# Design review: a minibinder against SecB

A phenylalanine on a helix of the target, met by four side chains of the starting binder, is the landmark of this site. The target is the protein-export chaperone SecB from Pasteurellaceae, and the binder is an 88-residue minibinder. All structures and outcomes here are computed predictions, judged at the interface, rather than measurements.

Target sequence: MKLFLEATNVIDLQISNEEIDNIFEYEPNIIDNRTFSIHFIFAHSHKDGISIKVKYQAIFKTEDDIDNSLLDNPFLHVNAPAIAYPFLRAYIANILLMSGYDPLMLPSINFDAEWKKRNHIQSK

Starting binder: MSEEEIFFEEAEKFVEKYKNDDDPHARIAAQTAEGIAEALYAANPDGDFSIGLESLLKVFFKISTPRDREFLRELLEEYKKKAEKAAQ

A model of the two together, with the target as the first chain:
């Protein structure tokens, strides 16, 4: 099945001088029979005395019909987040730089390892 | 050499060149090129799901700043040159 990355959107952005807990969460969502999304929530206390919080989505179109059964497929929890994450990472670095701060250069993430961690907790 | 393999090779050279550059836009461009290579690998065409390099580059270029685009054009020009030669 061919996929197309249709869009990435910033849903919410906050830059403030309040200290916050670090958060990194992501969740797939089936929108319709040809569309799914990966939603990210990112929060980080950056050096320079500021914090950033971003809600971000990547919209994927599919060549073939899909349904909610796709949510059981590791692809939505591993591969699709891995495809989308570089775009979120680039956005965060750029928006901090454009806001007058040093860019936050986030590391690569092993989404397979992240998925296994979450399933290990649920399996217990 | 496939187009994806050519892109992986050129992206690696580009990352090595710019990952420690004094210009933060060069560093962001390098990390983004690395990220596109990682995304392409994650969507391996031998799997049940595939995504094309062109689809990723189109969205990436659209969301990039003008300064980041200046660095990325260098990568894309080298990639295109080698991809065209390999197709001959």
């Amino acid at each position: 099945m061919k996929l197309f990355l249709e869009a990435t959107n910033v849903i919410d952005l906050q830059i403030s001088n309040e200290e916050i807990d670090n958060i990194f969460e992501y969740e797939p969502n089936i929108i319709d029979n040809r569309t799914f999304s990966i939603h990210f929530i990112f929060a980080h206390s950056h050096k320079d005395g500021i914090s950033i919080k971003v809600k971000y989505q990547a919209i994927f179109k599919t060549e073939d019909d899909i349904d909610n059964s796709l949510l059981d497929n590791p692809f939505l929890h591993v591969n699709a987040p891995a495809i989308a994450y570089p775009f979120l990472r680039a956005y965060i670095a750029n928006i901090l730089l454009m806001s007058g701060y040093d860019p936050l250069m986030l590391p690569s993430i092993n989404f397979d390892a992240e998925w296994k961690k979450r399933n290990h907790i649920q399996s217990k | 050499m496939s187009e994806e393999e050519i892109f992986f090779e050129e992206a690696e050279k580009f990352v090595e060149k710019y990952k420690n550059d004094d210009d933060p836009h060069a560093r962001i461009a390098a990390q983004t090129a690395e990220g596109i290579a990682e995304a392409l690998y994650a969507a391996n065409p031998d799997g049940d799901f595939s995504i094309g390099l062109e689809s990723l580059l189109k969205v990436f270029f659209k969301i990039s700043t003008p300064r980041d685009r200046e660095f990325l054009r260098e990568l894309l020009e080298e990639y295109k040159k080698k991809a065209e030669k390999a197709a001959q």

That landmark, target Phe87, lies against binder helix 3. Binder helix 2 follows the target from Ile83 to Leu97, and a short binder strand pairs with target Met1 and Leu3. Each step mutates the baseline, meaning the best design so far, and only improvements carry forward.

Step 1. G35L/D48K/F60T changes binder Gly35, which grazes target Pro86 and Arg89; Asp48, backbone-paired with target Met1; and Phe60, against target Phe87. Next to the baseline, this variant is predicted to bind far worse. Leu35 presses on Pro86 and Arg89, Lys48 keeps the pairing, and Thr60 hardly reaches Phe87. Binder Glu38 loses its salt bridge to Arg89. Crowding at 35 and lost aromatic packing are both plausible causes.

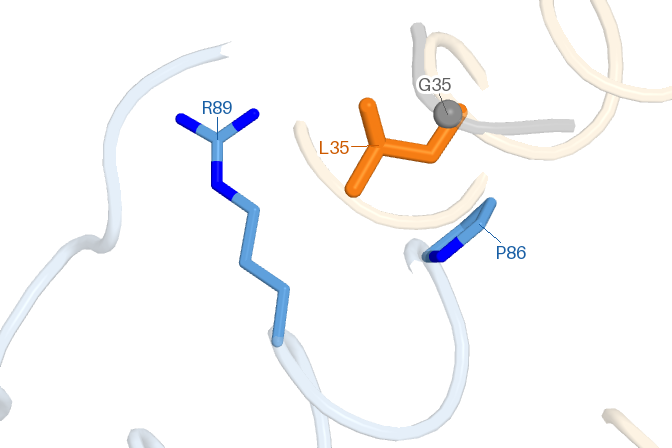
G35L beside target Pro86 and Arg89, with the old side chain gray, the new one orange and target residues blue. Dashes in these pictures mark polar contacts in a single prediction; some don't hold up in repeat predictions, and the text doesn't count them.

Step 2. G35S/S50G/L56Q alters the same glycine, the binder's strand-pairing Ser50, and Leu56, which touches target Phe87. Under these mutations, modelled binding is much worse. Ser35 hydrogen-bonds to target Arg89, Gly50 stays paired, and Gln56 meets target Ile83 and Phe87. A polar amide on that hydrophobic patch, a floppier strand or crowding at 35 could be responsible.

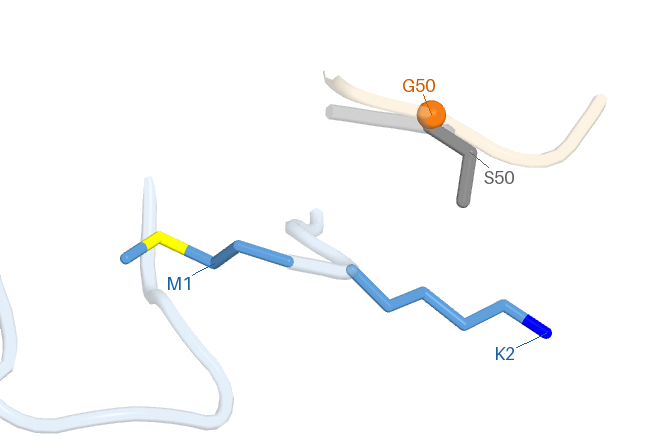
S50G with target Met1 and Lys2.

Step 3. Consider I28Y, where the binder's isoleucine rests against target Ala93, Asn94 and Met105. It hurts predicted binding badly. Tyrosine keeps only Asn94, while binder His25 loses target Leu97 and binder Asp68 its hydrogen bond to Asn94. The ring is probably too large for this spot.

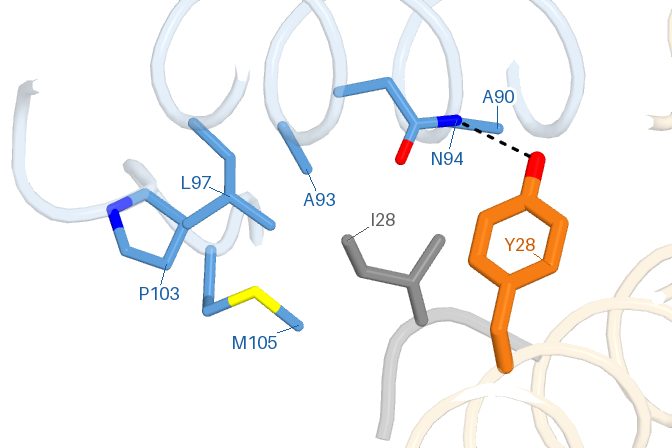
I28Y among target Ala93, Asn94, Leu97 and Met105.

Step 4. I28T/F49L/I51M replaces binder Ile28 and two strand residues: Phe49, on target Met1, Leu3, Leu70 and Phe75, and Ile51, on target Leu3, Phe4, Leu5 and Ile83. The computed effect is reduced target engagement. Thr28 shifts to target Leu97, Leu49 only brushes target Lys2, and Met51 retains just Leu5. Hydrophobic packing thins at all three positions, so any may contribute.

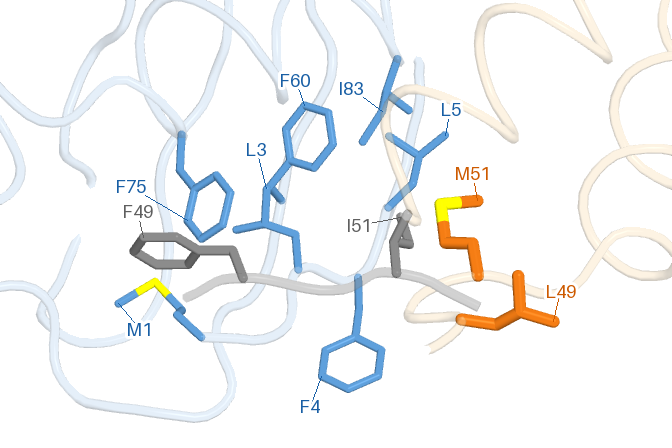
F49L/I51M with target Leu3, Leu5, Phe75 and Ile83.

Step 5. F49R/S50Y/S55I changes the binder's strand residues Phe49 and Ser50, plus Ser55, which hydrogen-bonds to the backbone of target Leu5. In this model, binding appears about the same. Arg49 and Ile55 make little or no contact, but Tyr50 covers target Met1, Leu3 and Phe75. Its ring may stand in for the missing phenylalanine.

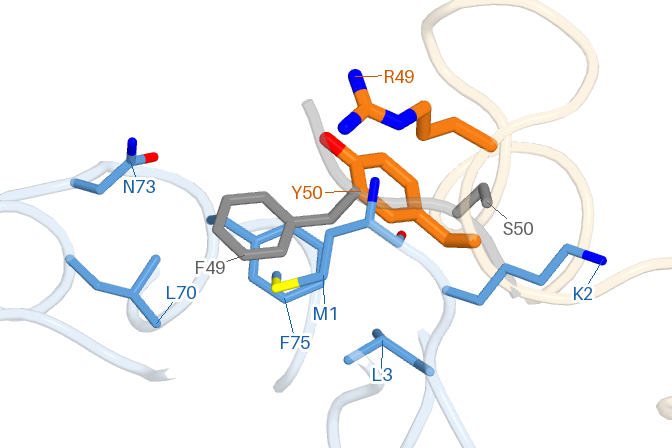
F49R/S50Y with target Met1, Leu3 and Phe75.

Step 6. S2T/F8I/D46Q alters two binder loop residues and Phe8 in helix 1, none in steady contact with the target. The variant is predicted to bind better than the baseline and replaces it. The new residues make no steady contact either, yet binder Ile28 and Thr32 gain target Ala90, and binder Ile36 gains Phe87. Helix 2 may seat better indirectly, although Glu38 loses its salt bridge. The contacts do not reveal which mutation matters.

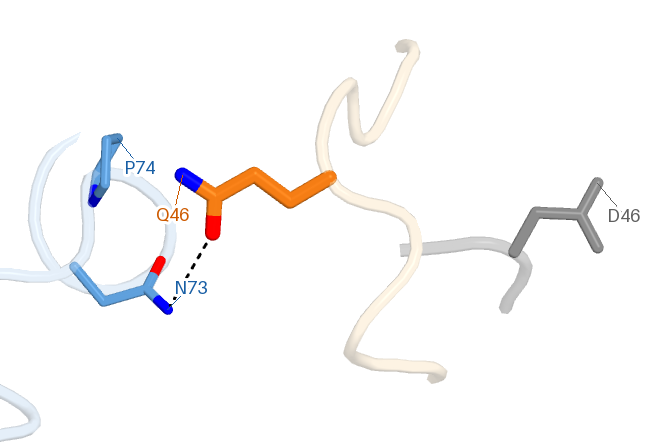
D46Q near target Asn73 and Pro74, with the old binder laid onto the new pose.

Step 7. I28T/E38Q/F60L changes binder Ile28, now also on target Ala90; Glu38, hydrogen-bonded to target Ser108; and Phe60, on target Phe87. Under these mutations, expected binding is worse. Thr28 holds only Ala90, Gln38 skims Ser108, and Leu60 still covers Phe87. Lost packing at 28 is the likeliest cost, though it is not isolated.

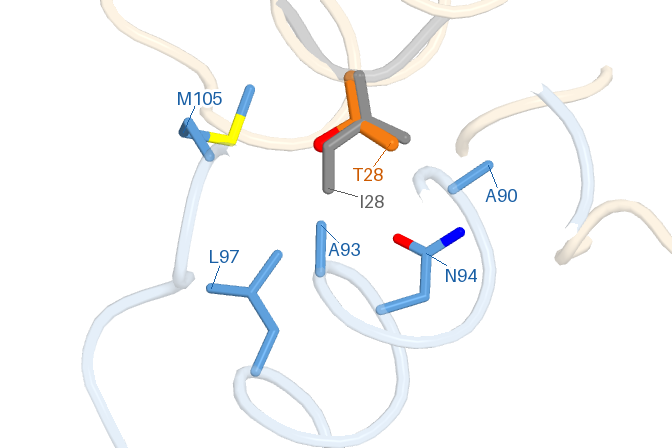
I28T with target Ala90, Ala93, Asn94 and Met105.

Step 8. Take G52R, at a binder loop glycine whose backbone bonds to target Leu3. It hurts predicted binding. Arginine finds no lasting contact, and the helix 2 packing gained in step 6 disappears. Repulsion from nearby target Lys2 is a reasonable suspect.

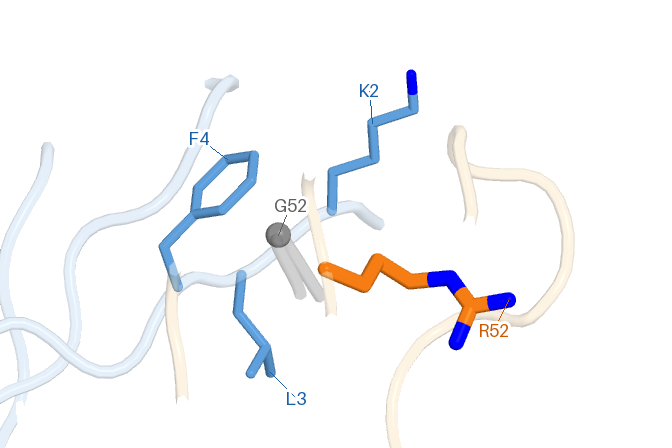
G52R beside target Lys2, Leu3 and Phe4.

Step 9. Q46A shortens a binder loop residue with no steady target contact. Computed engagement is comparable to the baseline, so Gln46 stays. Alanine makes no contact either, suggesting that the glutamine side chain itself contributes little.

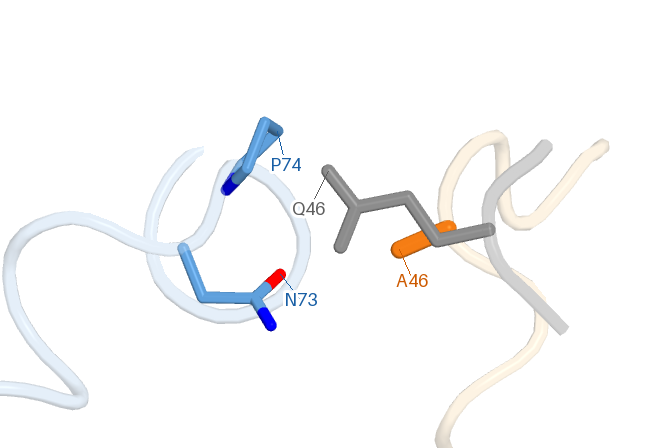
Q46A near target Asn73 and Pro74.

Step 10. I28T/I63A/T65V changes binder Ile28 along with Ile63, on target Phe87, and loop residue Thr65, on target Asn94. In this model, the mutations leave binding far worse. Thr28 merely grazes Asn94, Ala63 leaves Phe87, and Val65 keeps its partner. Binder Gln31 also loses a backbone hydrogen bond to target Arg89, so a loosened helix 2 may explain much of the drop.

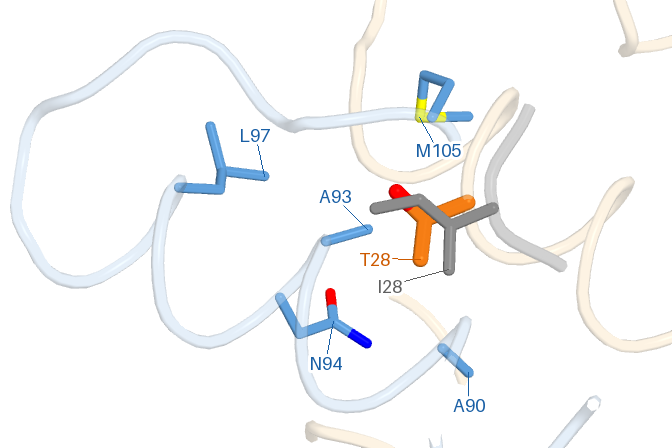
I28T with target Ala90, Asn94 and Met105.

Step 11. E38H replaces the binder glutamate that hydrogen-bonds to target Ser108. Next to the baseline, the variant is predicted to bind about equally well. Histidine has no steady partner, so that bond seems dispensable.

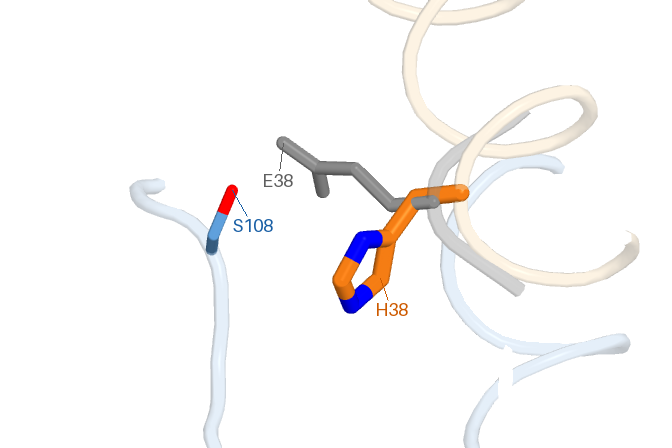
E38H beside target Ser108.

Step 12. I63T changes a binder helix 3 residue lying against target Phe87. Under this mutation, modelled binding is better, and it joins the baseline. Threonine only lightly touches target Thr8 and Phe87, so the contacts do not explain the gain. A smaller, more polar side chain may suit the rim of the patch.

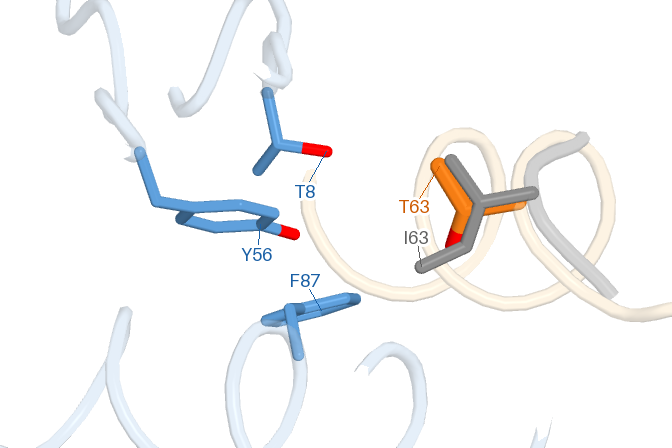
I63T with target Thr8, Tyr56 and Phe87.

Step 13. Consider H25L/I28L/S55E, covering binder His25, on target Leu97; Ile28, on its four helix and loop partners; and Ser55, at target Phe4 and Leu5. It hurts predicted binding severely. Leu25 and Glu55 keep those contacts, but Leu28 trades target Ala90, Ala93 and Asn94 for Leu97 and Pro103, and binder Thr32 loses target Pro86 and Ala90. This suggests that shape matters at 28 beyond hydrophobicity, though the other mutations may contribute.

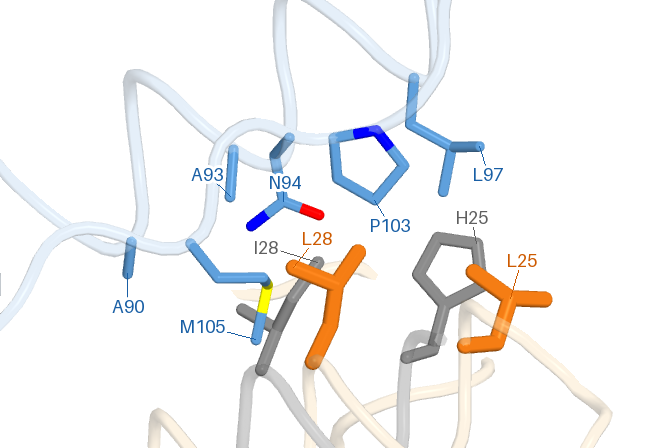
H25L/I28L with target Ala90, Leu97, Pro103 and Met105.

Step 14. G35Q/G52F/V59W enlarges binder Gly35, beside target Pro86 and Arg89; Gly52, bonded to target Leu3; and Val59, on target Leu5 and Phe87. Computed engagement is greatly reduced. The binder cannot be placed reliably, so no new contacts can be read. Steric crowding is a plausible guess.

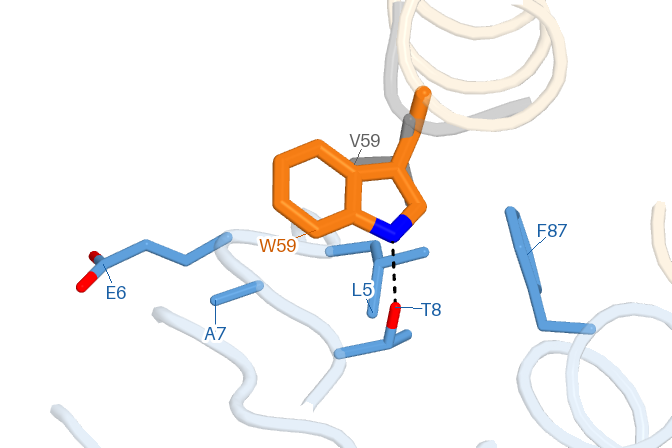
V59W with target Leu5, Ala7, Thr8 and Phe87.

Step 15. F49M/S50F/D68V alters binder Phe49 and Ser50, along target Met1 and Leu3, and Asp68 in helix 4, hydrogen-bonded to target Asn94. In this model, binding appears no better or worse. Met49 keeps target Leu3, Leu70 and Phe75, Phe50 stays paired while covering Met1 and Lys2, and Val68 gives up the hydrogen bond. Added packing may offset the losses.

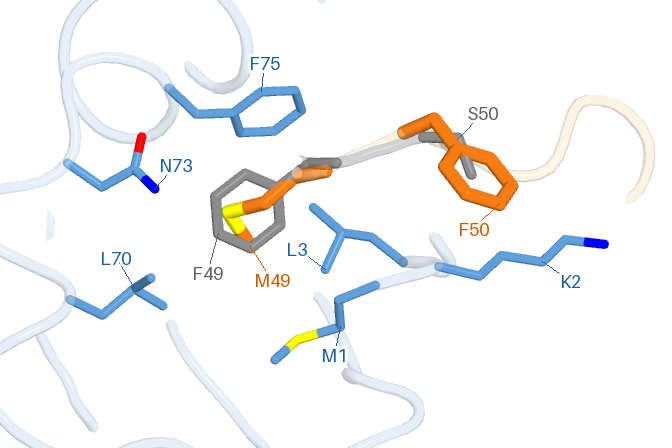
F49M/S50F with target Met1, Lys2, Leu70 and Phe75.

Step 16. A43V/G52D/L56V changes binder Ala43, whose loop backbone bonds to target Asn79; Gly52, paired with target Leu3; and Leu56, now on target Leu5 and Ile83. The variant is predicted to bind better than the baseline and is carried forward. Val43 loses its bond, and Val56 adds target Phe87. Asp52 keeps the pairing, touches target Phe4 and forms a salt bridge with Lys2. Charge complementarity would also fit the arginine result, but no variant isolates G52D.

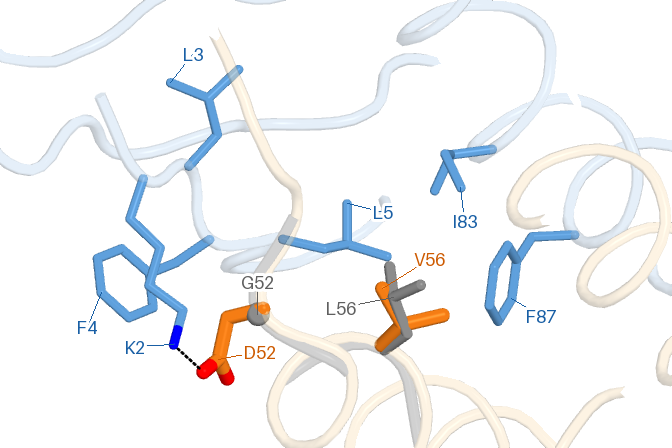
G52D/L56V with target Lys2, Phe4, Leu5 and Phe87.

Step 17. Q31N/V56F/D68N alters binder Gln31, bonded to target Arg89 and the Leu106 backbone; Val56, on target Leu5, Ile83 and Phe87; and Asp68, bonded to target Asn94. Under these mutations, predicted binding is far worse. Asn31 holds Arg89 but loses Leu106. Phe56 and Asn68 keep their partners, while binder Ile51 loses target Phe4 and Phe60. The shorter amide may fall short, or the new ring may displace the strand.

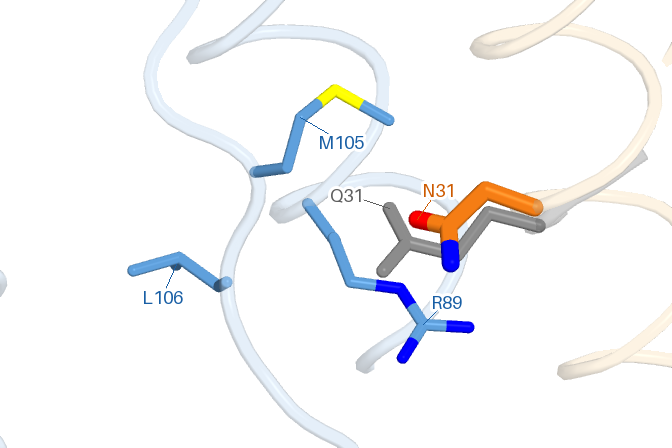
Q31N with target Arg89, Met105 and Leu106.

The best design is that of step 16. It carries S2T/F8I/A43V/D46Q/G52D/L56V/I63T, has a confidently modelled interface, and is predicted to bind far better than the start.

Final binder: MTEEEIFIEEAEKFVEKYKNDDDPHARIAAQTAEGIAEALYAVNPQGDFSIDLESVLKVFFKTSTPRDREFLRELLEEYKKKAEKAAQ

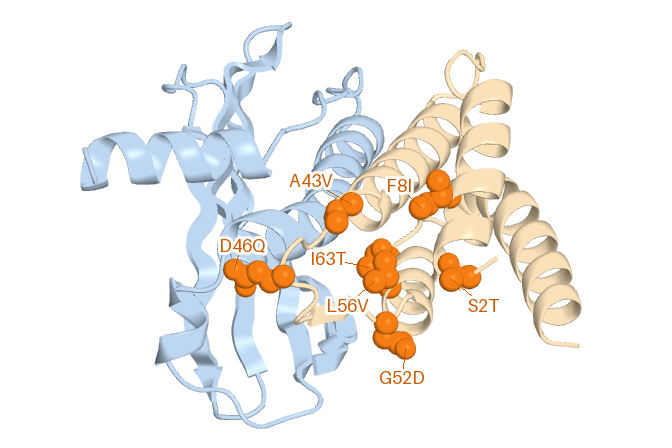
The final complex, with the target pale blue, the binder pale orange and side chains that differ from the start as orange spheres.

On binder helix 2, the predictions favor isoleucine at 28, fitted against target Ala90, Ala93, Asn94 and Met105. Every variant replacing it fares worse, though only tyrosine is tested alone. They also favor keeping Gln31, which reaches the target's Leu106 backbone, and Gly35, although that evidence comes from combined mutations.

Along the target's first strand, the predictions favor backbone pairing supported by hydrophobic side chains: binder Ile51, and an aromatic residue or methionine at 49, or an aromatic at 50, covering target Leu3 and Phe75. Aspartate at binder position 52 appears to suit target Lys2.

Around target Phe87, they favor the binder's compact Val56 and Val59 alongside its Phe60, with threonine at 63. Binder positions 38 and 46 tolerate change. The choices to avoid are arginine at 52, any reshaping of 28 and, less certainly, added bulk at 35 or 59 and a polar or aromatic residue at 56.